# Fitting a minibinder to the edge of a DUF600 protein

The surface this binder covers combines a strand carrying acidic side chains, neighboring loops and a helix. It belongs to a DUF600 family protein from Propionibacteriales.

Target sequence: MKDEAQESLTAVAKALARAASAGWTRAELRITAAGGMTETEVDVQLADGSVDTSAGLDREGRVAAYELRERMYEVGKGSWYNARVVLVPSGEVSVEFDYERPPFDGDADAELLIADQESWPRDAELLPVWHPSRG

The starting minibinder, 67 residues long: EPVFELERSGDTLTATSVRPLPEDAEREIEFDGLVVTLPADTITARIERLPDGAYRVRLRQAYRAPR

This is the structural model for those sequences.
Amino acid sequence: MKDEAQESLTAVAKALARAASAGWTRAELRITAAGGMTETEVDVQLADGSVDTSAGLDREGRVAAYELRERMYEVGKGSWYNARVVLVPSGEVSVEFDYERPPFDGDADAELLIADQESWPRDAELLPVWHPSRG
Amino acid sequence: EPVFELERSGDTLTATSVRPLPEDAEREIEFDGLVVTLPADTITARIERLPDGAYRVRLRQAYRAPR
Repeated sequence: MKDEAQESLTAVAKALARAASAGWTRAELRITAAGGMTETEVDVQLADGSVDTSAGLDREGRVAAYELRERMYEVGKGSWYNARVVLVPSGEVSVEFDYERPPFDGDADAELLIADQESWPRDAELLPVWHPSRG
Repeated sequence: EPVFELERSGDTLTATSVRPLPEDAEREIEFDGLVVTLPADTITARIERLPDGAYRVRLRQAYRAPR
């Protein structure tokens, strides 16, 4: 991962820690993005096993999530559509990036997806079969 | 001047933002006497009544990059 992308991931993790409710044992951020649009959801697991789904990132954290995707762009490969970031109180962070499933749970307009391909292009053979720019 | 459009389906209330970002203010909404504070840039809040009578609130926020 490039140094700039690593900086963004660190900023995301710090924002996730700030968002986590008191007594948290695991925080999970899900990111879905294409074009200039990024959407986020936060789940916070508590010591009693319950999950607080009402947490949100502050603006700095939302900007960092957008920048993470932008900074992970690689010529030919593009960038990911979905990511999952998991943080534990020890400070350990794990992350998964998904280049294959549609962003926004498949609800993105074709226009947004086409604009995303124009801005962060993938080689044609790497576009998923559902992508409107494919073919 | 409402910022959310509310839709109720059974035990679920969905609040969807009707105005474009940016708005850095929290908003309150009410469902069956429960007051929920929505953080800035919330685009969707789903409030579900669970079988045990508790409520679950799930939030989604958006960020649109400046042009």

All structures and effects on binding here are computed, and none has been tested experimentally. Each mutant is built from the current lead and compared with it.

## 1. L to E at position 59

The binder's L59, on strand 6, rests against target S54 and makes a backbone hydrogen bond with T53. Is glutamate predicted to bind worse?

Yes, far worse, and no reliable pose emerges. A charge may be poorly tolerated where leucine lies against the target's loop.

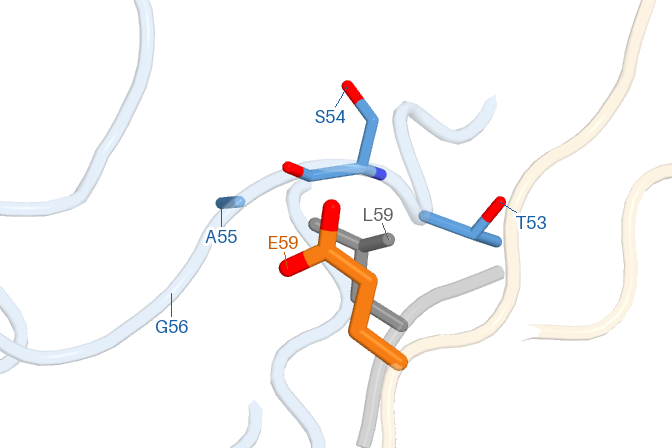
L to E at 59, overlaid on the earlier pose near target T53 to G56, with the old side chain gray, the new orange and target residues blue. Throughout, dashed lines are the polar contacts of just the one model drawn; the text follows the consensus of the predictions, so the two can differ.

## 2. A to R at position 62

Binder A62, also on strand 6, only grazes target M37, T38, E39 and R62. Is arginine beneficial, detrimental or neutral?

The prediction is beneficial. Arginine lies against M37 and E39 and forms a salt bridge with E39, while binder R64 loses contact with M37. Its length and charge seem to suit this partly greasy, partly acidic spot. This mutant becomes the current lead.

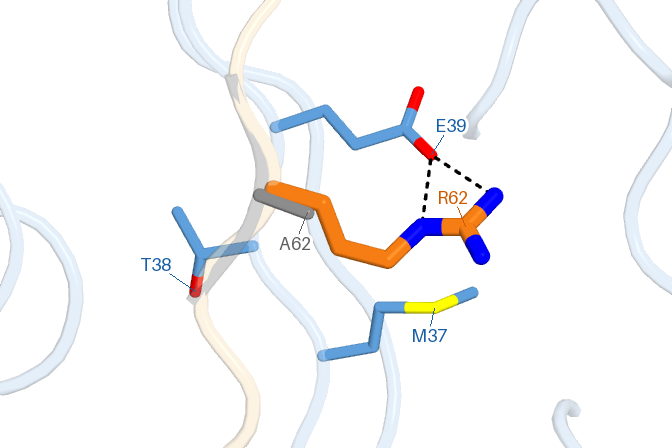
A to R at 62, beside target M37, T38 and E39.

## 3. Q to H at position 61

Binder Q61 pairs its backbone with target T40, touches G56 and R62, and hydrogen-bonds to the backbone of L57. Would histidine make the complex more or less stable?

Far less stable, by prediction, with no convincing pose. A rigid ring probably cannot reproduce glutamine's reach to L57.

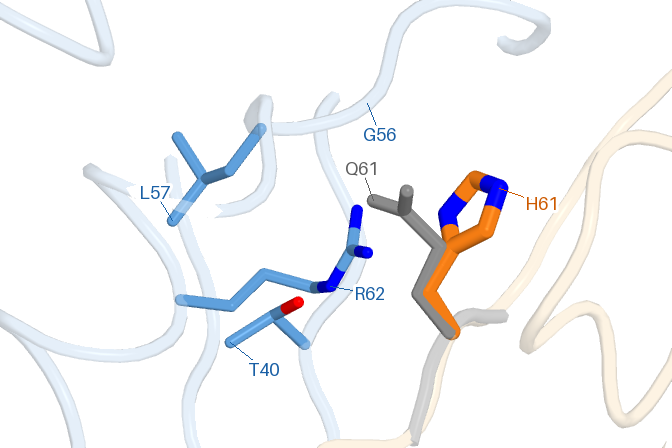
Q to H at 61, among target T40, G56, L57 and R62.

## 4. R to W at position 62

The lead's R62 contacts target M37 and pairs with E39. Does binding survive tryptophan intact?

No, it is predicted to weaken. The ring meets target G36, M37 and L112, and binder R58 gains a salt bridge to E41. These apparently cannot offset losing the E39 pairing and the packing of binder L59 and A65.

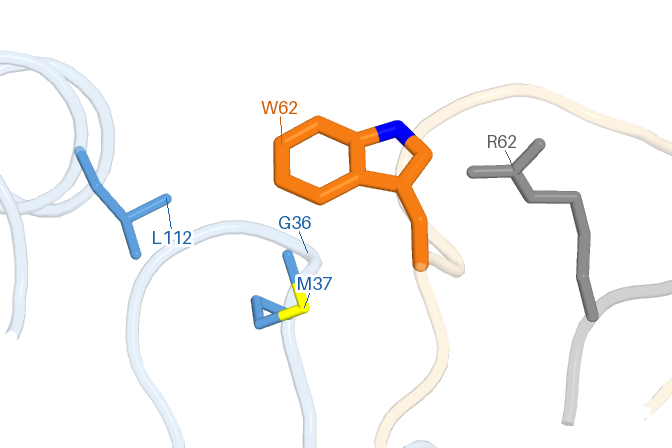
R to W at 62 near target G36, M37 and L112, with the old binder overlaid on the new pose.

## 5. R to I at position 62

Isoleucine offers a smaller hydrophobic replacement for the arginine beside target M37 and E39. Does it hold on more tightly?

Seemingly not; its predicted grip loosens. It still touches both residues, and binder R64 regains M37, but the salt bridge is gone. That points to charge as arginine's advantage.

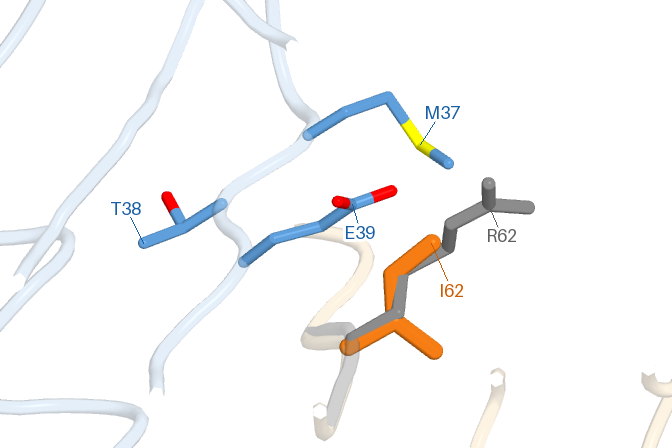
R to I at 62, beside target M37, T38 and E39.

## 6. A to N at position 40, Q to D at position 61

Binder A40, in a loop, brushes target R62, while Q61 bonds to target T40 and L57. Will this mutant bind worse?

Yes, far worse in the prediction, which finds no dependable pose. Aspartate is shorter than glutamine and lacks its hydrogen-bond donor, a plausible cause, though either mutation could be responsible.

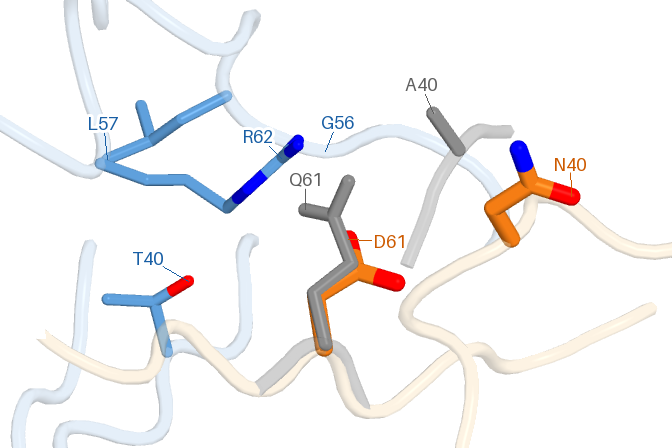
Q to D at 61 and A to N at 40, with target T40, G56, L57 and R62.

## 7. R to Y at position 60, R to H at position 62

Binder R60 forms salt bridges with target E39, E41 and D105, and binder R62 also pairs with E39. Do these replacements help, harm or change nothing?

They are predicted to do great harm, leaving the pose uncertain. Removing both positive charges likely leaves the acidic patch poorly matched, but their effects cannot be separated here.

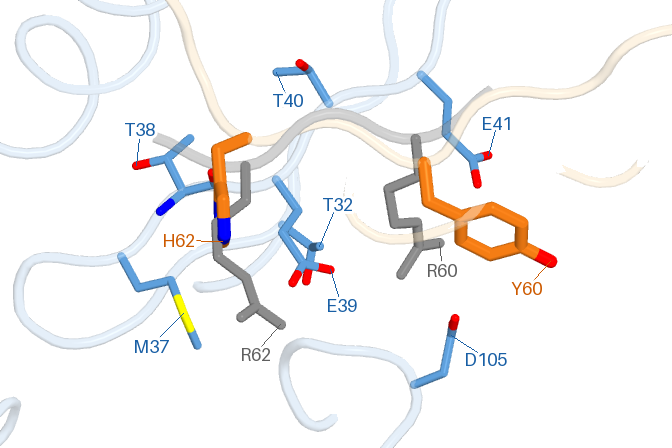
R to Y at 60 and R to H at 62, overlaid on the earlier pose near target M37, E39, E41 and D105.

## 8. Q to G at position 61

Glycine removes the binder side chain that reaches target G56, L57 and R62. Does the complex gain or lose stability?

Its computed stability falls sharply. The binder shifts, pairing position 61 with target T38 instead of T40, and binder V57 loses its bonds to T53 and S54. Glutamine may help keep the strand in register.

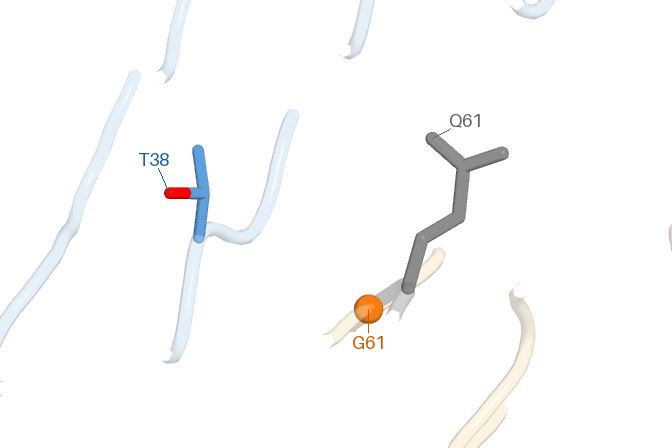
Q to G at 61 near target T38, with the old binder overlaid on the new pose.

## 9. P to N at position 39

The binder's loop residue P39 makes only glancing contact with target G56. Does binding come through this mutation intact?

No, it is predicted to weaken greatly, with no trustworthy pose. So faint a contact does not explain this; perhaps proline's rigidity shapes the loop.

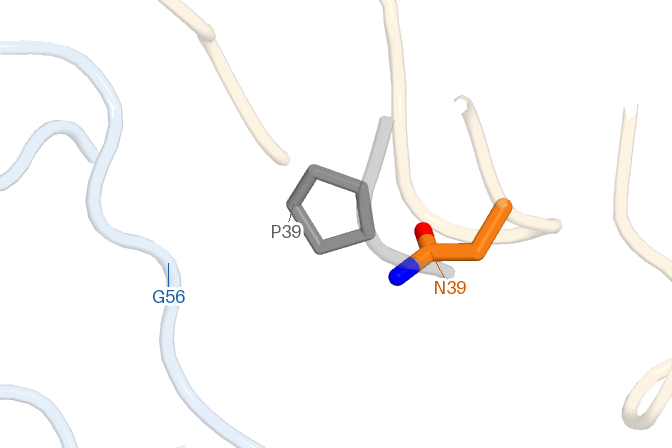
P to N at 39, overlaid on the earlier pose beside target G56.

## 10. R to G at position 60, A to Q at position 65

Binder R60 engages target E39, E41 and D105. Binder A65, just past strand 6, touches G36 and Y66 and bonds to the G36 backbone. Does this mutant grip more tightly?

Seemingly not; the predicted hold is far looser and the pose unresolved. Glycine sacrifices the salt bridges and favors strands poorly, although glutamine might also crowd its site.

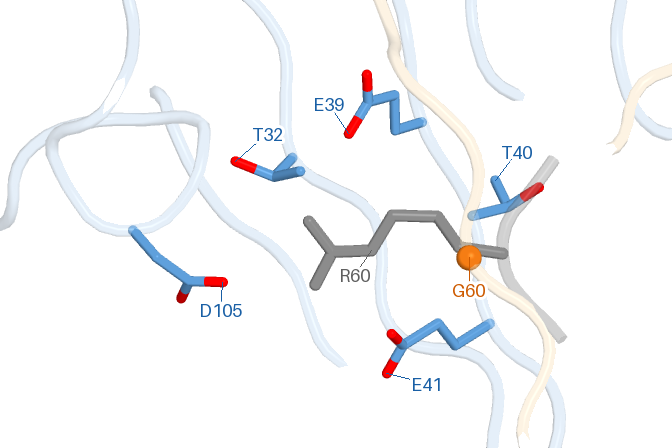
R to G at 60, overlaid on the earlier pose near target E39, E41 and D105.

## 11. L to M at position 59, R to N at position 62

Binder L59 leans on target S54, and binder R62 on M37 and E39. Is binding expected to get worse?

Yes, much worse, and the model settles on no clear pose. Asparagine cannot form the E39 salt bridge, but methionine's share of the loss is unknown.

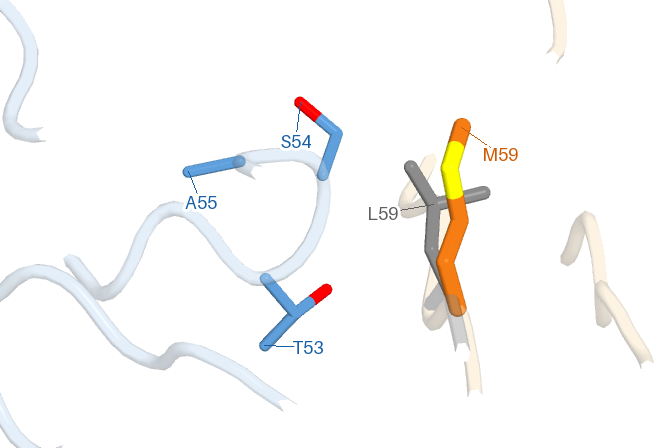
L to M at 59, overlaid on the earlier pose beside target T53, S54 and A55.

## 12. E to Q at position 23, I to H at position 43

Binder E23, in a loop, has no consistent target contact, while I43, on strand 5, touches target E39. Is the pair beneficial, detrimental or neutral?

Strongly beneficial, the model predicts. Neither new residue makes a lasting contact, but the pose moves. Binder L21 reaches target M37, L34 meets S50, and V35 pairs its backbone with V51, while V57 releases T53 and S54. The gain seems indirect and cannot be assigned to either mutation. Both enter the current lead.

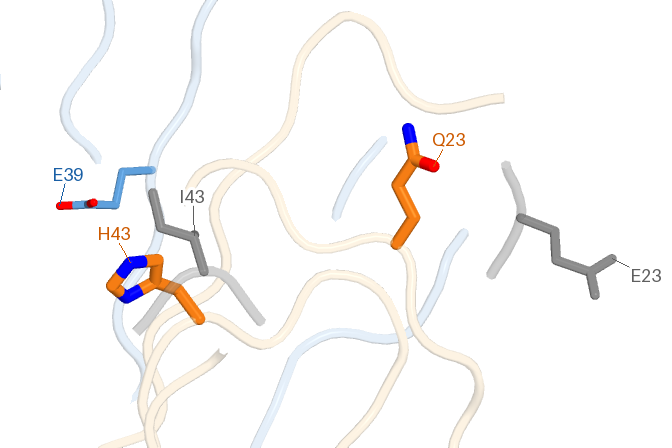
I to H at 43 and E to Q at 23, with target E39.

## 13. P to A at position 39, A to P at position 40

In this lead, binder P39 sits against target G56, and A40 skims target R62. Would moving the proline make the complex more or less stable?

Less stable, according to the model. A39 lets go of G56, and P40 only grazes R62. The pose shifts, restoring binder V57's bonds but losing the contacts gained by L21, L34 and V35. Proline's placement may matter for loop shape.

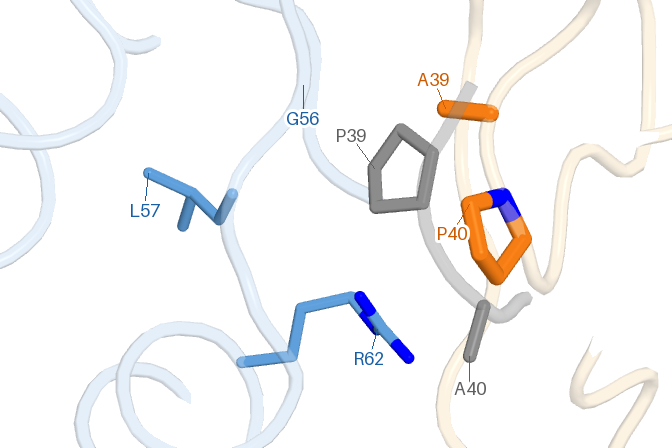
P to A at 39 and A to P at 40, near target G56, L57 and R62.

## 14. A to F at position 54, Q to M at position 61

Binder A54, on strand 6, lightly touches target Q45 to D48. Binder Q61 contacts T40, G56 and L57. Does binding survive intact?

No, predicted binding drops steeply. Phenylalanine rests on target A47, and methionine keeps the T40 backbone pairing but loses the L57 hydrogen bond. Binder L21, L34 and V35 also lose their contacts. The missing amide fits the earlier results at 61, though phenylalanine may contribute.

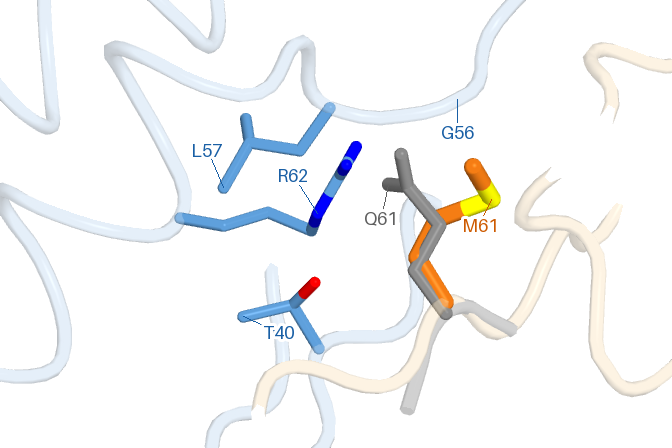
Q to M at 61, among target T40, G56, L57 and R62.

## 15. D to A at position 41, H to A at position 43

The binder's loop residue D41 forms a salt bridge with target R62, while H43 has no persistent contact. Do alanines give a tighter hold?

Seemingly yes, the prediction improves. A41 still touches target R62, and A43 stays clear. In a shifted pose, binder D24 takes over the salt bridge and V57 regains T53 and S54, while L34 and V35 lose contacts. Smaller side chains may permit this seating, though neither is tested alone. This becomes the current lead.

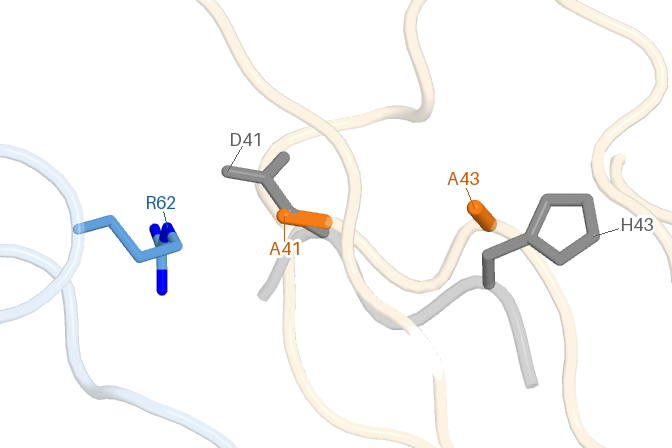
D to A at 41 and H to A at 43, near target R62.

## 16. R to Y at position 60

Binder R60 still pairs with target E39, E41 and D105. Is tyrosine alone going to bind worse?

Yes, predicted binding is far worse. Tyrosine touches E41 but forms no salt bridges, and binder Y63 loses contacts with T38 and T40. Arginine's charge appears central here.

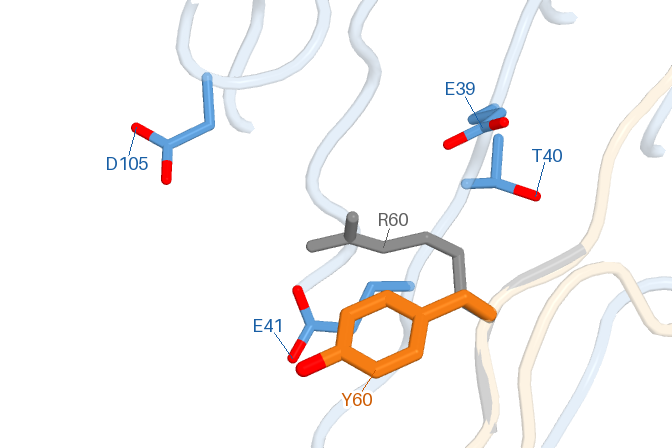
R to Y at 60, beside target E39, T40, E41 and D105.

## What this target wants

The best design is mutant 15, with a confidently modeled interface and far better predicted binding than the start. It carries E to Q at 23, D to A at 41, I to A at 43 and A to R at 62.

Final sequence: EPVFELERSGDTLTATSVRPLPQDAEREIEFDGLVVTLPAATATARIERLPDGAYRVRLRQRYRAPR

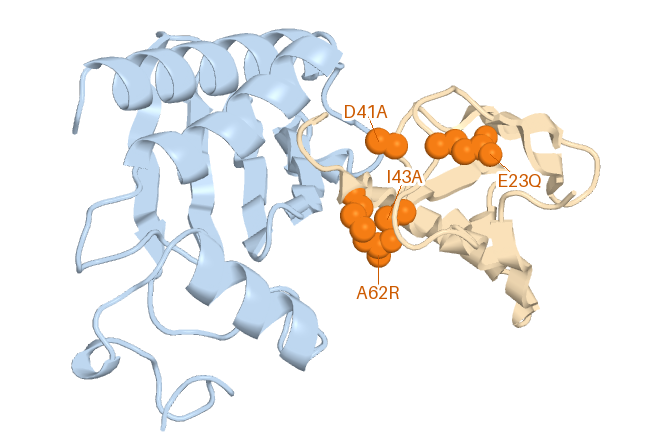
The final complex, with the target pale blue, the binder pale orange and side chains that differ from the start as orange spheres.

The predictions favor a binder strand whose backbone bonds to target T38, T40, T53 and S54. Along it, they favor arginines at 60 and 62 facing the acidic patch, glutamine at 61 reaching target L57, and leucine at 59 against S54. Untested but present throughout, binder R58 pairs with target D43, and Y63 lies against the helix at target R62 and Y66.

Around that strand, the favored design keeps proline at 39, has alanines at 41 and 43, and offers D24 to target R59 and R62. The predictions argue against uncharged residues at 60 or 62, glutamate at 59, and replacing Q61 or P39.